# Mutating an antibody Fv against a Streptomyces gas vesicle protein

Target, a gas vesicle protein from Streptomyces: MYLIHAHLRAPTGASLPYDAARRALALARPEERIEHVSAHPLALPHPVLGFYVLADSLDTAEGRVAQVCLRLLRDCHELAGWVLHRAEAPLVAPLGQGLLGPRETSSERSGLRRK

Starting antibody Fv: VH: QVQLVQSGAEVKKPGASVKVSCKAFGYTFTNHYMHWVRQAPGQGLEWVGWIYPYNGNTNYAQKFQGRVTMTRDTSISTAYMELSRLRSDDTAVYYCARIDSDSDGLGIWGQGTMVTVSS VL: DIQMTQSPSSVSASVGDRVTIACRASESLIKFSNWYQQRPGKAPQLLIYANSNLHSGVPSRFSGSGSGTDFTLTINSLQPEDFATYYCQQDNGLSLTFGGGTKLEIK

Predicted starting complex, target first:
Amino acid sequence: MYLIHAHLRAPTGASLPYDAARRALALARPEERIEHVSAHPLALPHPVLGFYVLADSLDTAEGRVAQVCLRLLRDCHELAGWVLHRAEAPLVAPLGQGLLGPRETSSERSGLRRK
Amino acid sequence: QVQLVQSGAEVKKPGASVKVSCKAFGYTFTNHYMHWVRQAPGQGLEWVGWIYPYNGNTNYAQKFQGRVTMTRDTSISTAYMELSRLRSDDTAVYYCARIDSDSDGLGIWGQGTMVTVSS
Amino acid sequence: DIQMTQSPSSVSASVGDRVTIACRASESLIKFSNWYQQRPGKAPQLLIYANSNLHSGVPSRFSGSGSGTDFTLTINSLQPEDFATYYCQQDNGLSLTFGGGTKLEIK
């Protein structure tokens, strides 16, 4: 299992929708093997969605996350004008890089239901 | 039953403008980007730009900046592409296309509109 | 802007042959390609999306793969109806880019 961070650049001070992670998971297709999505709306320089992906390689995992993110930005009106900046494994988990790390929990997902 | 139906063929002189229409059927017009793609005779596919009918936002390929204008009329579910200051190398079939809901590629295409620019 | 370099520009093959068409992106951000078939006088049709997913109604003799910047379309056991031009394509969230196309001629 890989952890991939999608860095999303907002237009002109817009905020990540509170349910962005839930919507991303709902848009994922079965063949993409997205097991969970977390949200990091206050991450700098850009908000982050963390994807937990079953894939045979890091390259495949990153490509699947890019695909789901482009679909999210296309299909959600609230995200019009947002751009996928990067989709890559995080460097913050020394023993869990490219894999599920202890700091990549889903604790932020359900706490942001509204603005 | 999703369908895109385009306006008919056009013959124009250099320096004129052309406006091609694309009417959408069988889906919520405002929920999906509309892409425009052209193909000169014997040539490959060339992306022109997109319009987002919900808010009218557009993005154009750099080659067409300043000559193309994409608009829509949401009351009749119709997108438009206008190309100005026509040249002979603008002779092409112009397609409208939409990403398919079940894929991430352009799965839905109009029939194409031939635009011929000749003196 | 991403550029997509497609090769070969044309290929001639017999019914029953296996053909592979290659595409290379100038950048590795997206890591996938879509593929289209265009028969003479017709609009393009989506064959494959996101490297390897067959669009609805596409025969299983078509397959695709890719990693990084390198993508392939493979046609196993060519049929007479596979005479067409094939295009790769990427979407970077702002713009689309097509490859130059590969014309497949059946002998």

The site on the target spans a helical face from D59 to R74, a loop bearing H77, A80 and G81, and a strand from V83 to E88, with R29 and E32 nearby. Numbering is sequential along each chain and follows no antibody scheme.

The structures and binding effects described here may be plausible, but they are computed, not measured. Each mutant is made from, and compared with, the best design so far, called the incumbent.

## Around the helical face and its adjoining loop

Q: Light-chain Y49, a framework residue, only grazes target R29. What does Y49F do?

A: It is predicted to diminish binding greatly, and the mutant has no reliable pose. Only a hydroxyl is removed, so that group may support the local structure, but the faint target contact does not explain so large a loss.

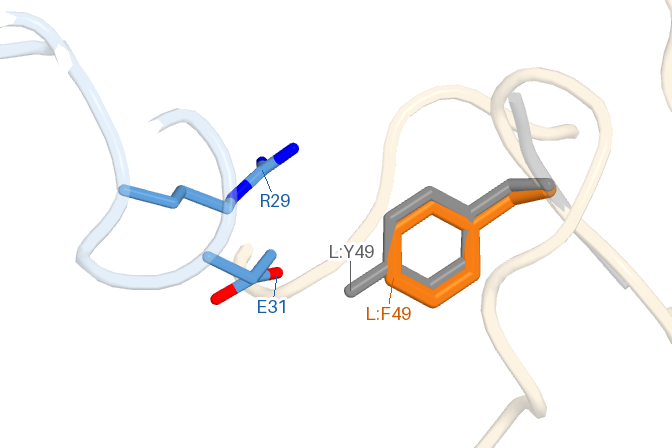
Light-chain Y49F is overlaid on the incumbent's pose near target R29 and E31, with the old side chain gray, the new one orange and target residues blue. Each close-up shows one of several predicted models, with close polar atoms joined by dashes; some don't hold up in repeat predictions, and the text doesn't count them.

Q: Heavy-chain Y52 in CDR-H2 rests against target A80. How does Y52Q compare?

A: Computed binding goes down sharply, and the Fv cannot be placed with confidence. A broad ring probably covers the alanine's methyl group better than a flexible, polar glutamine can.

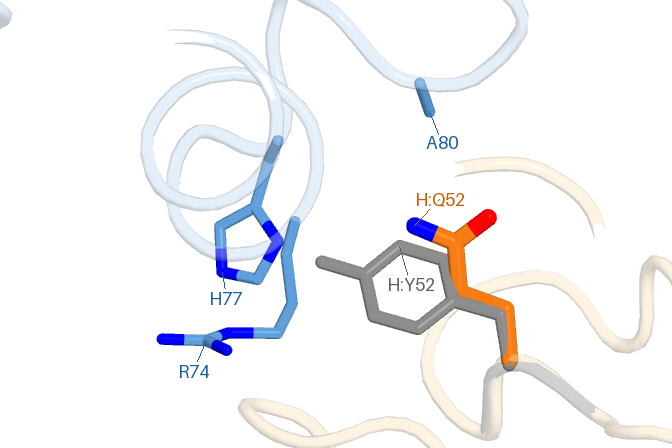
Heavy-chain Y52Q is overlaid on the incumbent's pose beside target R74, H77 and A80.

Q: Light-chain G93 in CDR-L3 brushes target L70. What follows from G93W?

A: The mutant scores far below the incumbent, with no dependable model of the complex. There may be no room for a side chain here, or the loop may need a backbone shape that glycine adopts most easily.

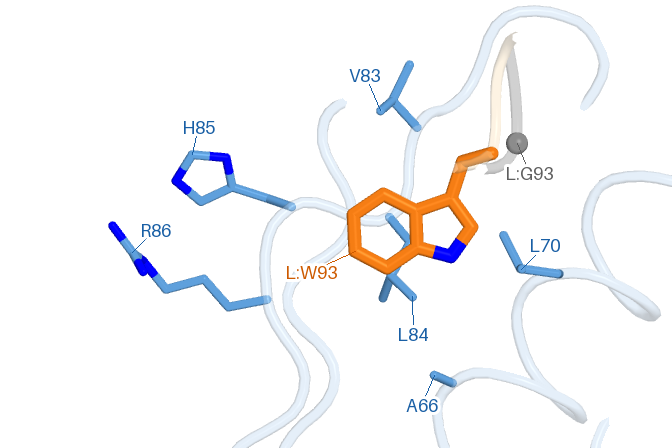
Light-chain G93W is overlaid on the incumbent's pose among target A66, L70 and V83 to R86.

Q: Light-chain F32 in CDR-L1 lies against target Q67 and L70. What is the effect of F32I?

A: It is predicted to boost binding, and this mutant becomes the incumbent. The pose shifts, and the isoleucine settles against target G63, A66 and Q67. Light-chain I30 now meets target L84, light-chain D91 meets target L70, and light-chain S67 hydrogen-bonds to target D59. A compact side chain plausibly fits the shallow patch formed by glycine and alanine, letting its neighbours approach.

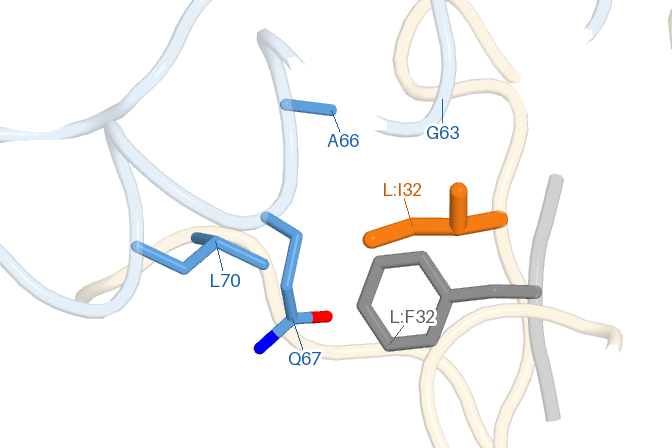
Light-chain F32I is shown with target G63, A66, Q67 and L70.

Q: Heavy-chain Y33 in CDR-H1 lightly touches target R74 and A80, while light-chain D91 in CDR-L3 leans on target L70. How does heavy-chain Y33A + light-chain D91T fare?

A: Computed binding goes down a long way. Neither new residue keeps a steady hold on the target, and the pose moves. Heavy-chain Y52 leaves target H77, and heavy-chain I99 leaves target R74. Heavy-chain D104 escapes the like charge of target E32, apparently too little compensation for the lost packing. The two mutations' effects cannot be separated.

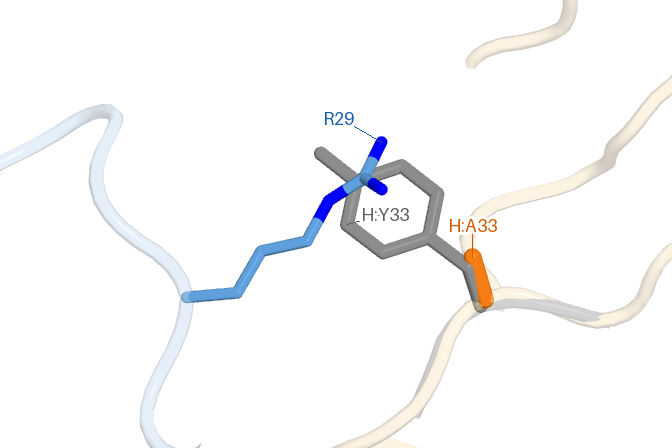
Heavy-chain Y33A is shown with target R29, the earlier binder overlaid on the mutant's pose.

## The CDR3 loops and the target's arginines

Q: Heavy-chain D104 in CDR-H3 forms salt bridges with target R29, R71 and R74, touches and hydrogen-bonds to target Q67, and sits near target E32. Light-chain Y49 still grazes target R29. What does heavy-chain D104T + light-chain Y49F do?

A: The pair is predicted to be strongly deleterious and yields no trustworthy pose. Threonine lacks the charge that suits an arginine cluster. However, light-chain Y49F caused a large loss by itself, so the aspartate's value is not isolated.

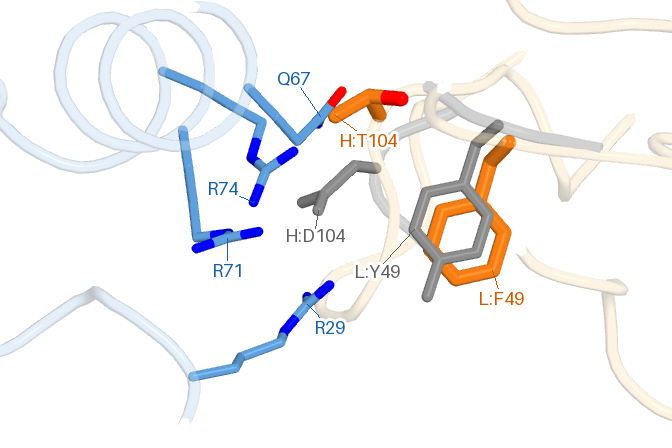
Heavy-chain D104T + light-chain Y49F is overlaid on the incumbent's pose with target R29, Q67, R71 and R74.

Q: Heavy-chain I99 in CDR-H3 presses against target R74. What happens with I99D?

A: Computed binding goes down steeply, leaving the pose uncertain. Although aspartate can pair with arginine, the isoleucine probably supplies nonpolar packing. A carboxylate here might be costly to bury or might repel heavy-chain D104.

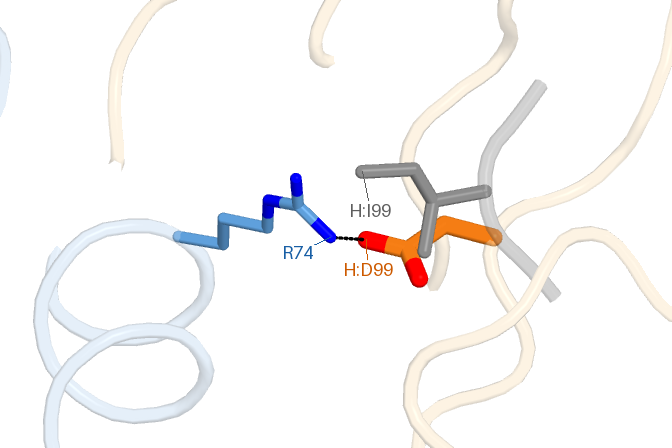
Heavy-chain I99D is shown beside target R74.

Q: Light-chain G93 now makes glancing contact with target L70, L73 and W82. How does G93V compare?

A: It scores far below the incumbent, and no convincing pose emerges. Valine is much smaller than tryptophan, yet both fare badly, which suggests very tight space or a need for glycine's backbone freedom.

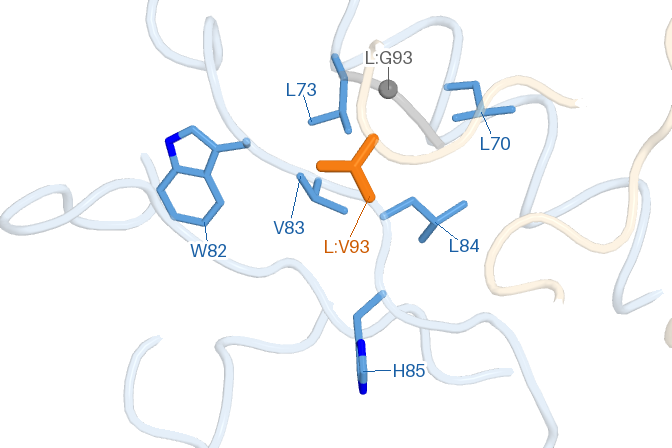
Light-chain G93V is overlaid on the incumbent's pose near target L70, L73 and W82 to H85.

Q: Heavy-chain S103 in CDR-H3 just reaches target R29. What does S103Q do?

A: The mutation is predicted to diminish binding severely, with no well-defined complex. A longer side chain could disturb the loop carrying heavy-chain D104, but the serine's slight contact leaves the cause unclear.

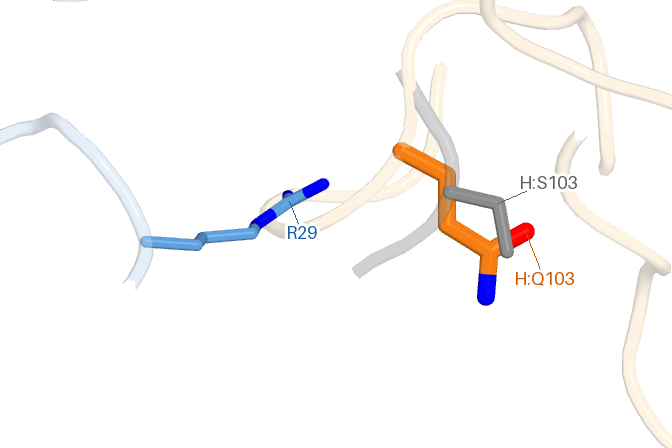
Heavy-chain S103Q is overlaid on the incumbent's pose next to target R29.

## Along the target's strand and loop

Q: Light-chain K31 in CDR-L1 lies against target E62 and forms a salt bridge with it. Light-chain N92 in CDR-L3 touches target V83 and shares a backbone hydrogen bond with target L84. What comes of K31L + N92S?

A: Computed binding goes down heavily, and the pose is unresolved. Leucine cannot keep the salt bridge, and serine offers less surface to target V83. Either mutation, or both, could be responsible.

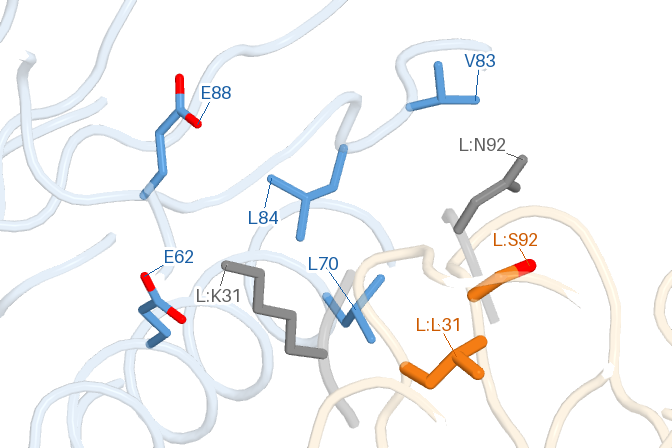
Light-chain K31L + N92S is shown with target E62, L70, V83, L84 and E88.

Q: Heavy-chain N57 in CDR-H2 has no lasting target contact. Light-chain L29 in CDR-L1 rests on target R86 and shares a backbone hydrogen bond with target A87. How does heavy-chain N57E + light-chain L29Y fare?

A: This mutant scores far below the incumbent and lacks a reliable pose. A rigid ring may fit poorly along the strand, or the added charge may be unwelcome, but neither mutation is tested alone.

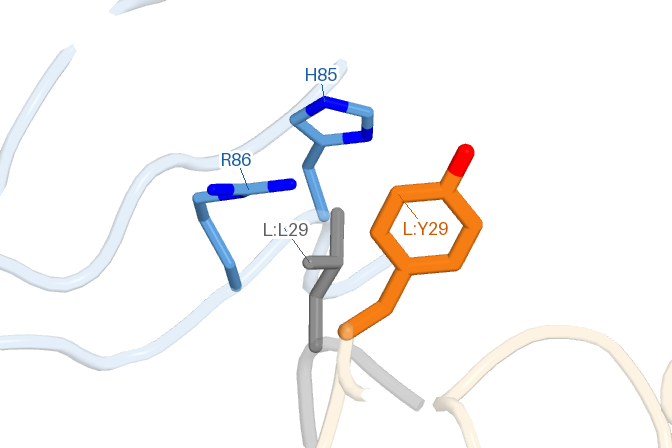
Light-chain L29Y is shown beside target H85 and R86.

Q: Heavy-chain N57 still has no steady partner, and light-chain L94 in CDR-L3 contacts target G81 and V83. What about heavy-chain N57L + light-chain L94N?

A: Computed binding goes up, and both mutations are carried forward. Heavy-chain L57 and Y52 both gain packing against target A80, while light-chain N94 retains target V83. Heavy-chain D104 loses its hydrogen bond to target Q67, and light-chain N92 loses its contacts with target V83 and L84. Better nonpolar cover of the alanine may outweigh those losses, though the credit belongs to the pair.

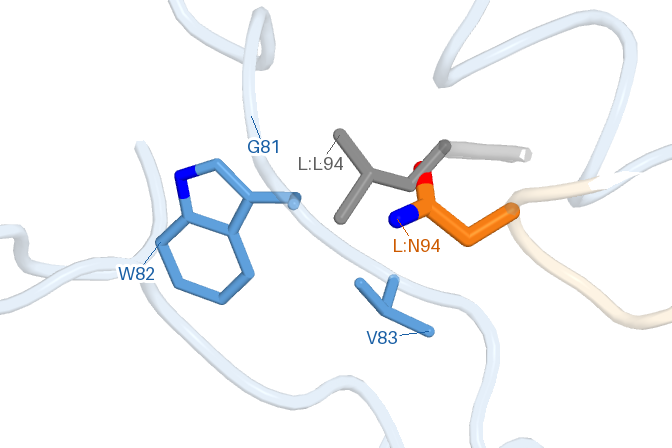
Light-chain L94N is shown with target G81, W82 and V83.

Q: In this incumbent, light-chain L29 lies against target R86. What does L29R do?

A: It is predicted to be beneficial and joins the incumbent. The new arginine lies along target H85 and R86, hydrogen-bonds to that histidine, and shares a backbone hydrogen bond with target A87. Light-chain K31 gains a hydrogen bond to the backbone of target A87, and light-chain N92 regains target V83. Heavy-chain D104 trades packing against target Q67 for a hydrogen bond. These gains seem to outweigh repulsion from nearby target R9 and R86.

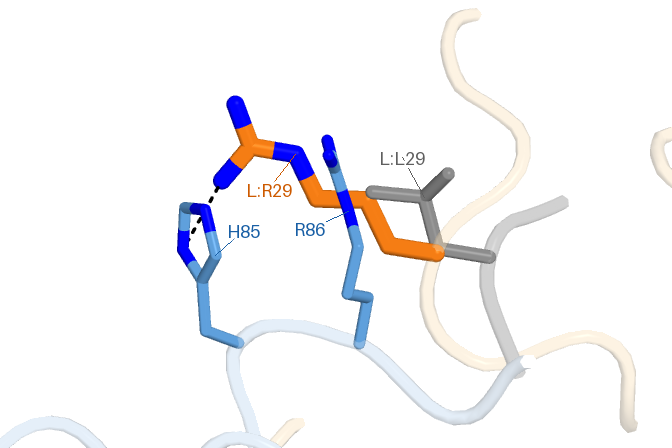
Light-chain L29R is shown beside target H85 and R86.

Q: Heavy-chain L57 covers target A80, and light-chain N94 now touches target G81 and V83. How does heavy-chain L57M + light-chain N94V compare?

A: Together they are predicted to diminish binding greatly. The methionine reaches target A80 and G81, the valine keeps only target V83, and the pose shifts. Heavy-chain D104 gains packing against target Q67, and light-chain R29 moves away from the charge of target R86. However, heavy-chain S101 and D102 lose their backbone hydrogen bonds to target R29. That loss may explain the result, which cannot be assigned to either mutation.

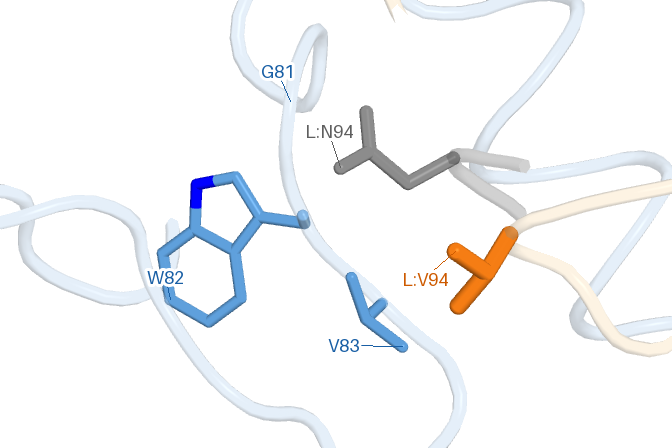
Light-chain N94V is shown with target G81, W82 and V83.

Q: Heavy-chain Y54 in CDR-H2 touches and hydrogen-bonds to target H77. Light-chain R29 lies along target H85 to A87. What follows from heavy-chain Y54H + light-chain R29K?

A: The mutant scores below the incumbent. The new histidine finds no stable contact, and heavy-chain Y52 and L57 both leave target A80. The lysine keeps the strand packing and backbone hydrogen bond and avoids the close like charges, but loses the hydrogen bond to target H85. Losses at either end of the site could contribute.

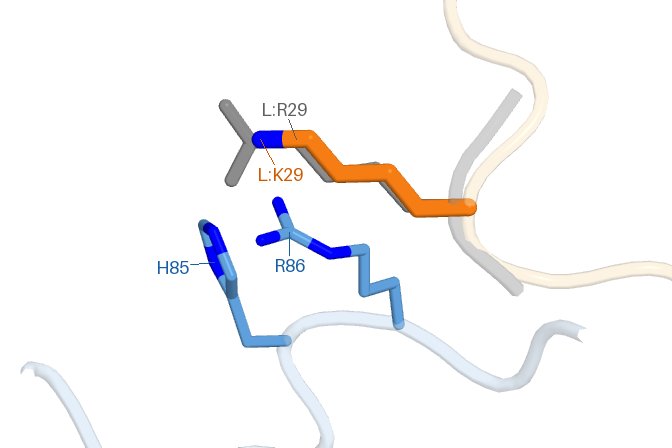
Light-chain R29K is shown beside target H85 and R86.

Q: Light-chain K31 forms a salt bridge with target E62 and hydrogen-bonds to the backbone of target A87. What is the effect of K31M?

A: Computed binding goes down sharply. Methionine merely skims target E62, G63 and A87, and heavy-chain S101 and D102 lose their backbone hydrogen bonds to target R29. Light-chain S67 gains packing against target D59, and light-chain R29 is less close to the charge of target R86, but neither compensates. Since methionine is similar in length to lysine, the charged amino group is probably what matters.

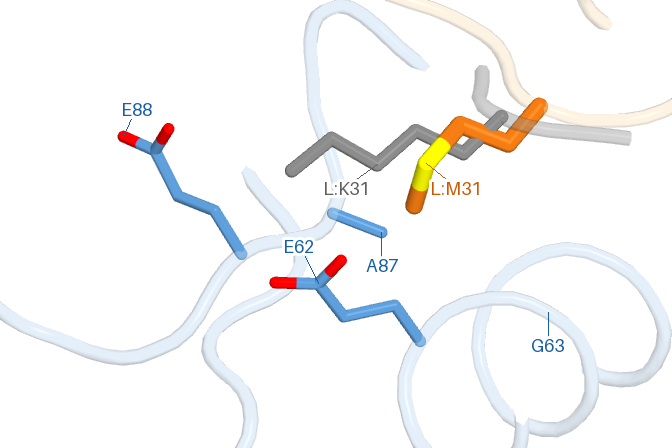
Light-chain K31M is shown with target E62, G63, A87 and E88.

## The interface as a whole

The best design carries heavy-chain N57L and light-chain L29R + F32I + L94N. It scores far above the start in predicted binding, and its interface is modelled with confidence.

Its sequence: VH: QVQLVQSGAEVKKPGASVKVSCKAFGYTFTNHYMHWVRQAPGQGLEWVGWIYPYNGLTNYAQKFQGRVTMTRDTSISTAYMELSRLRSDDTAVYYCARIDSDSDGLGIWGQGTMVTVSS VL: DIQMTQSPSSVSASVGDRVTIACRASESRIKISNWYQQRPGKAPQLLIYANSNLHSGVPSRFSGSGSGTDFTLTINSLQPEDFATYYCQQDNGNSLTFGGGTKLEIK

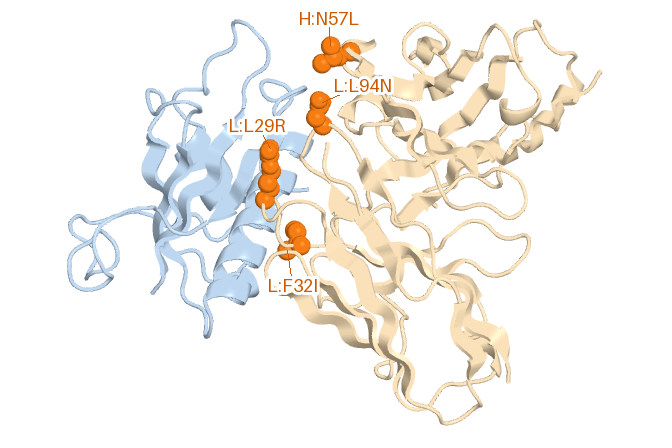
The whole complex is shown with the target pale blue, the binder pale orange and the side chains that differ from the start as orange spheres.

On the target's helical face, the predictions favor a compact nonpolar side chain, isoleucine over phenylalanine, at light-chain 32. They also favor lysine at light-chain 31, linking target E62 to the backbone of target A87. Along the strand, they prefer arginine to leucine at light-chain 29 despite the positive charges nearby.

At the target's H77 and A80 loop, they favor tyrosine at heavy-chain 52. Heavy-chain Y33, Y54 and L57 are supported only by paired mutations, as are light-chain D91, N92 and N94 elsewhere on the site. At the target's arginines, the preferred arrangement has nonpolar heavy-chain I99 against target R74 and the CDR-H3 backbone hydrogen-bonded to target R29. Acidic heavy-chain D104 bridges that cluster, though its separate contribution is untested.

The predictions argue against replacing light-chain G93 with bulkier residues, removing the hydroxyl of light-chain Y49, neutralizing light-chain K31, lengthening heavy-chain S103 or placing an acid at heavy-chain 99. Several of these residues hardly touch the target, so a faint contact should not be taken as freedom to mutate.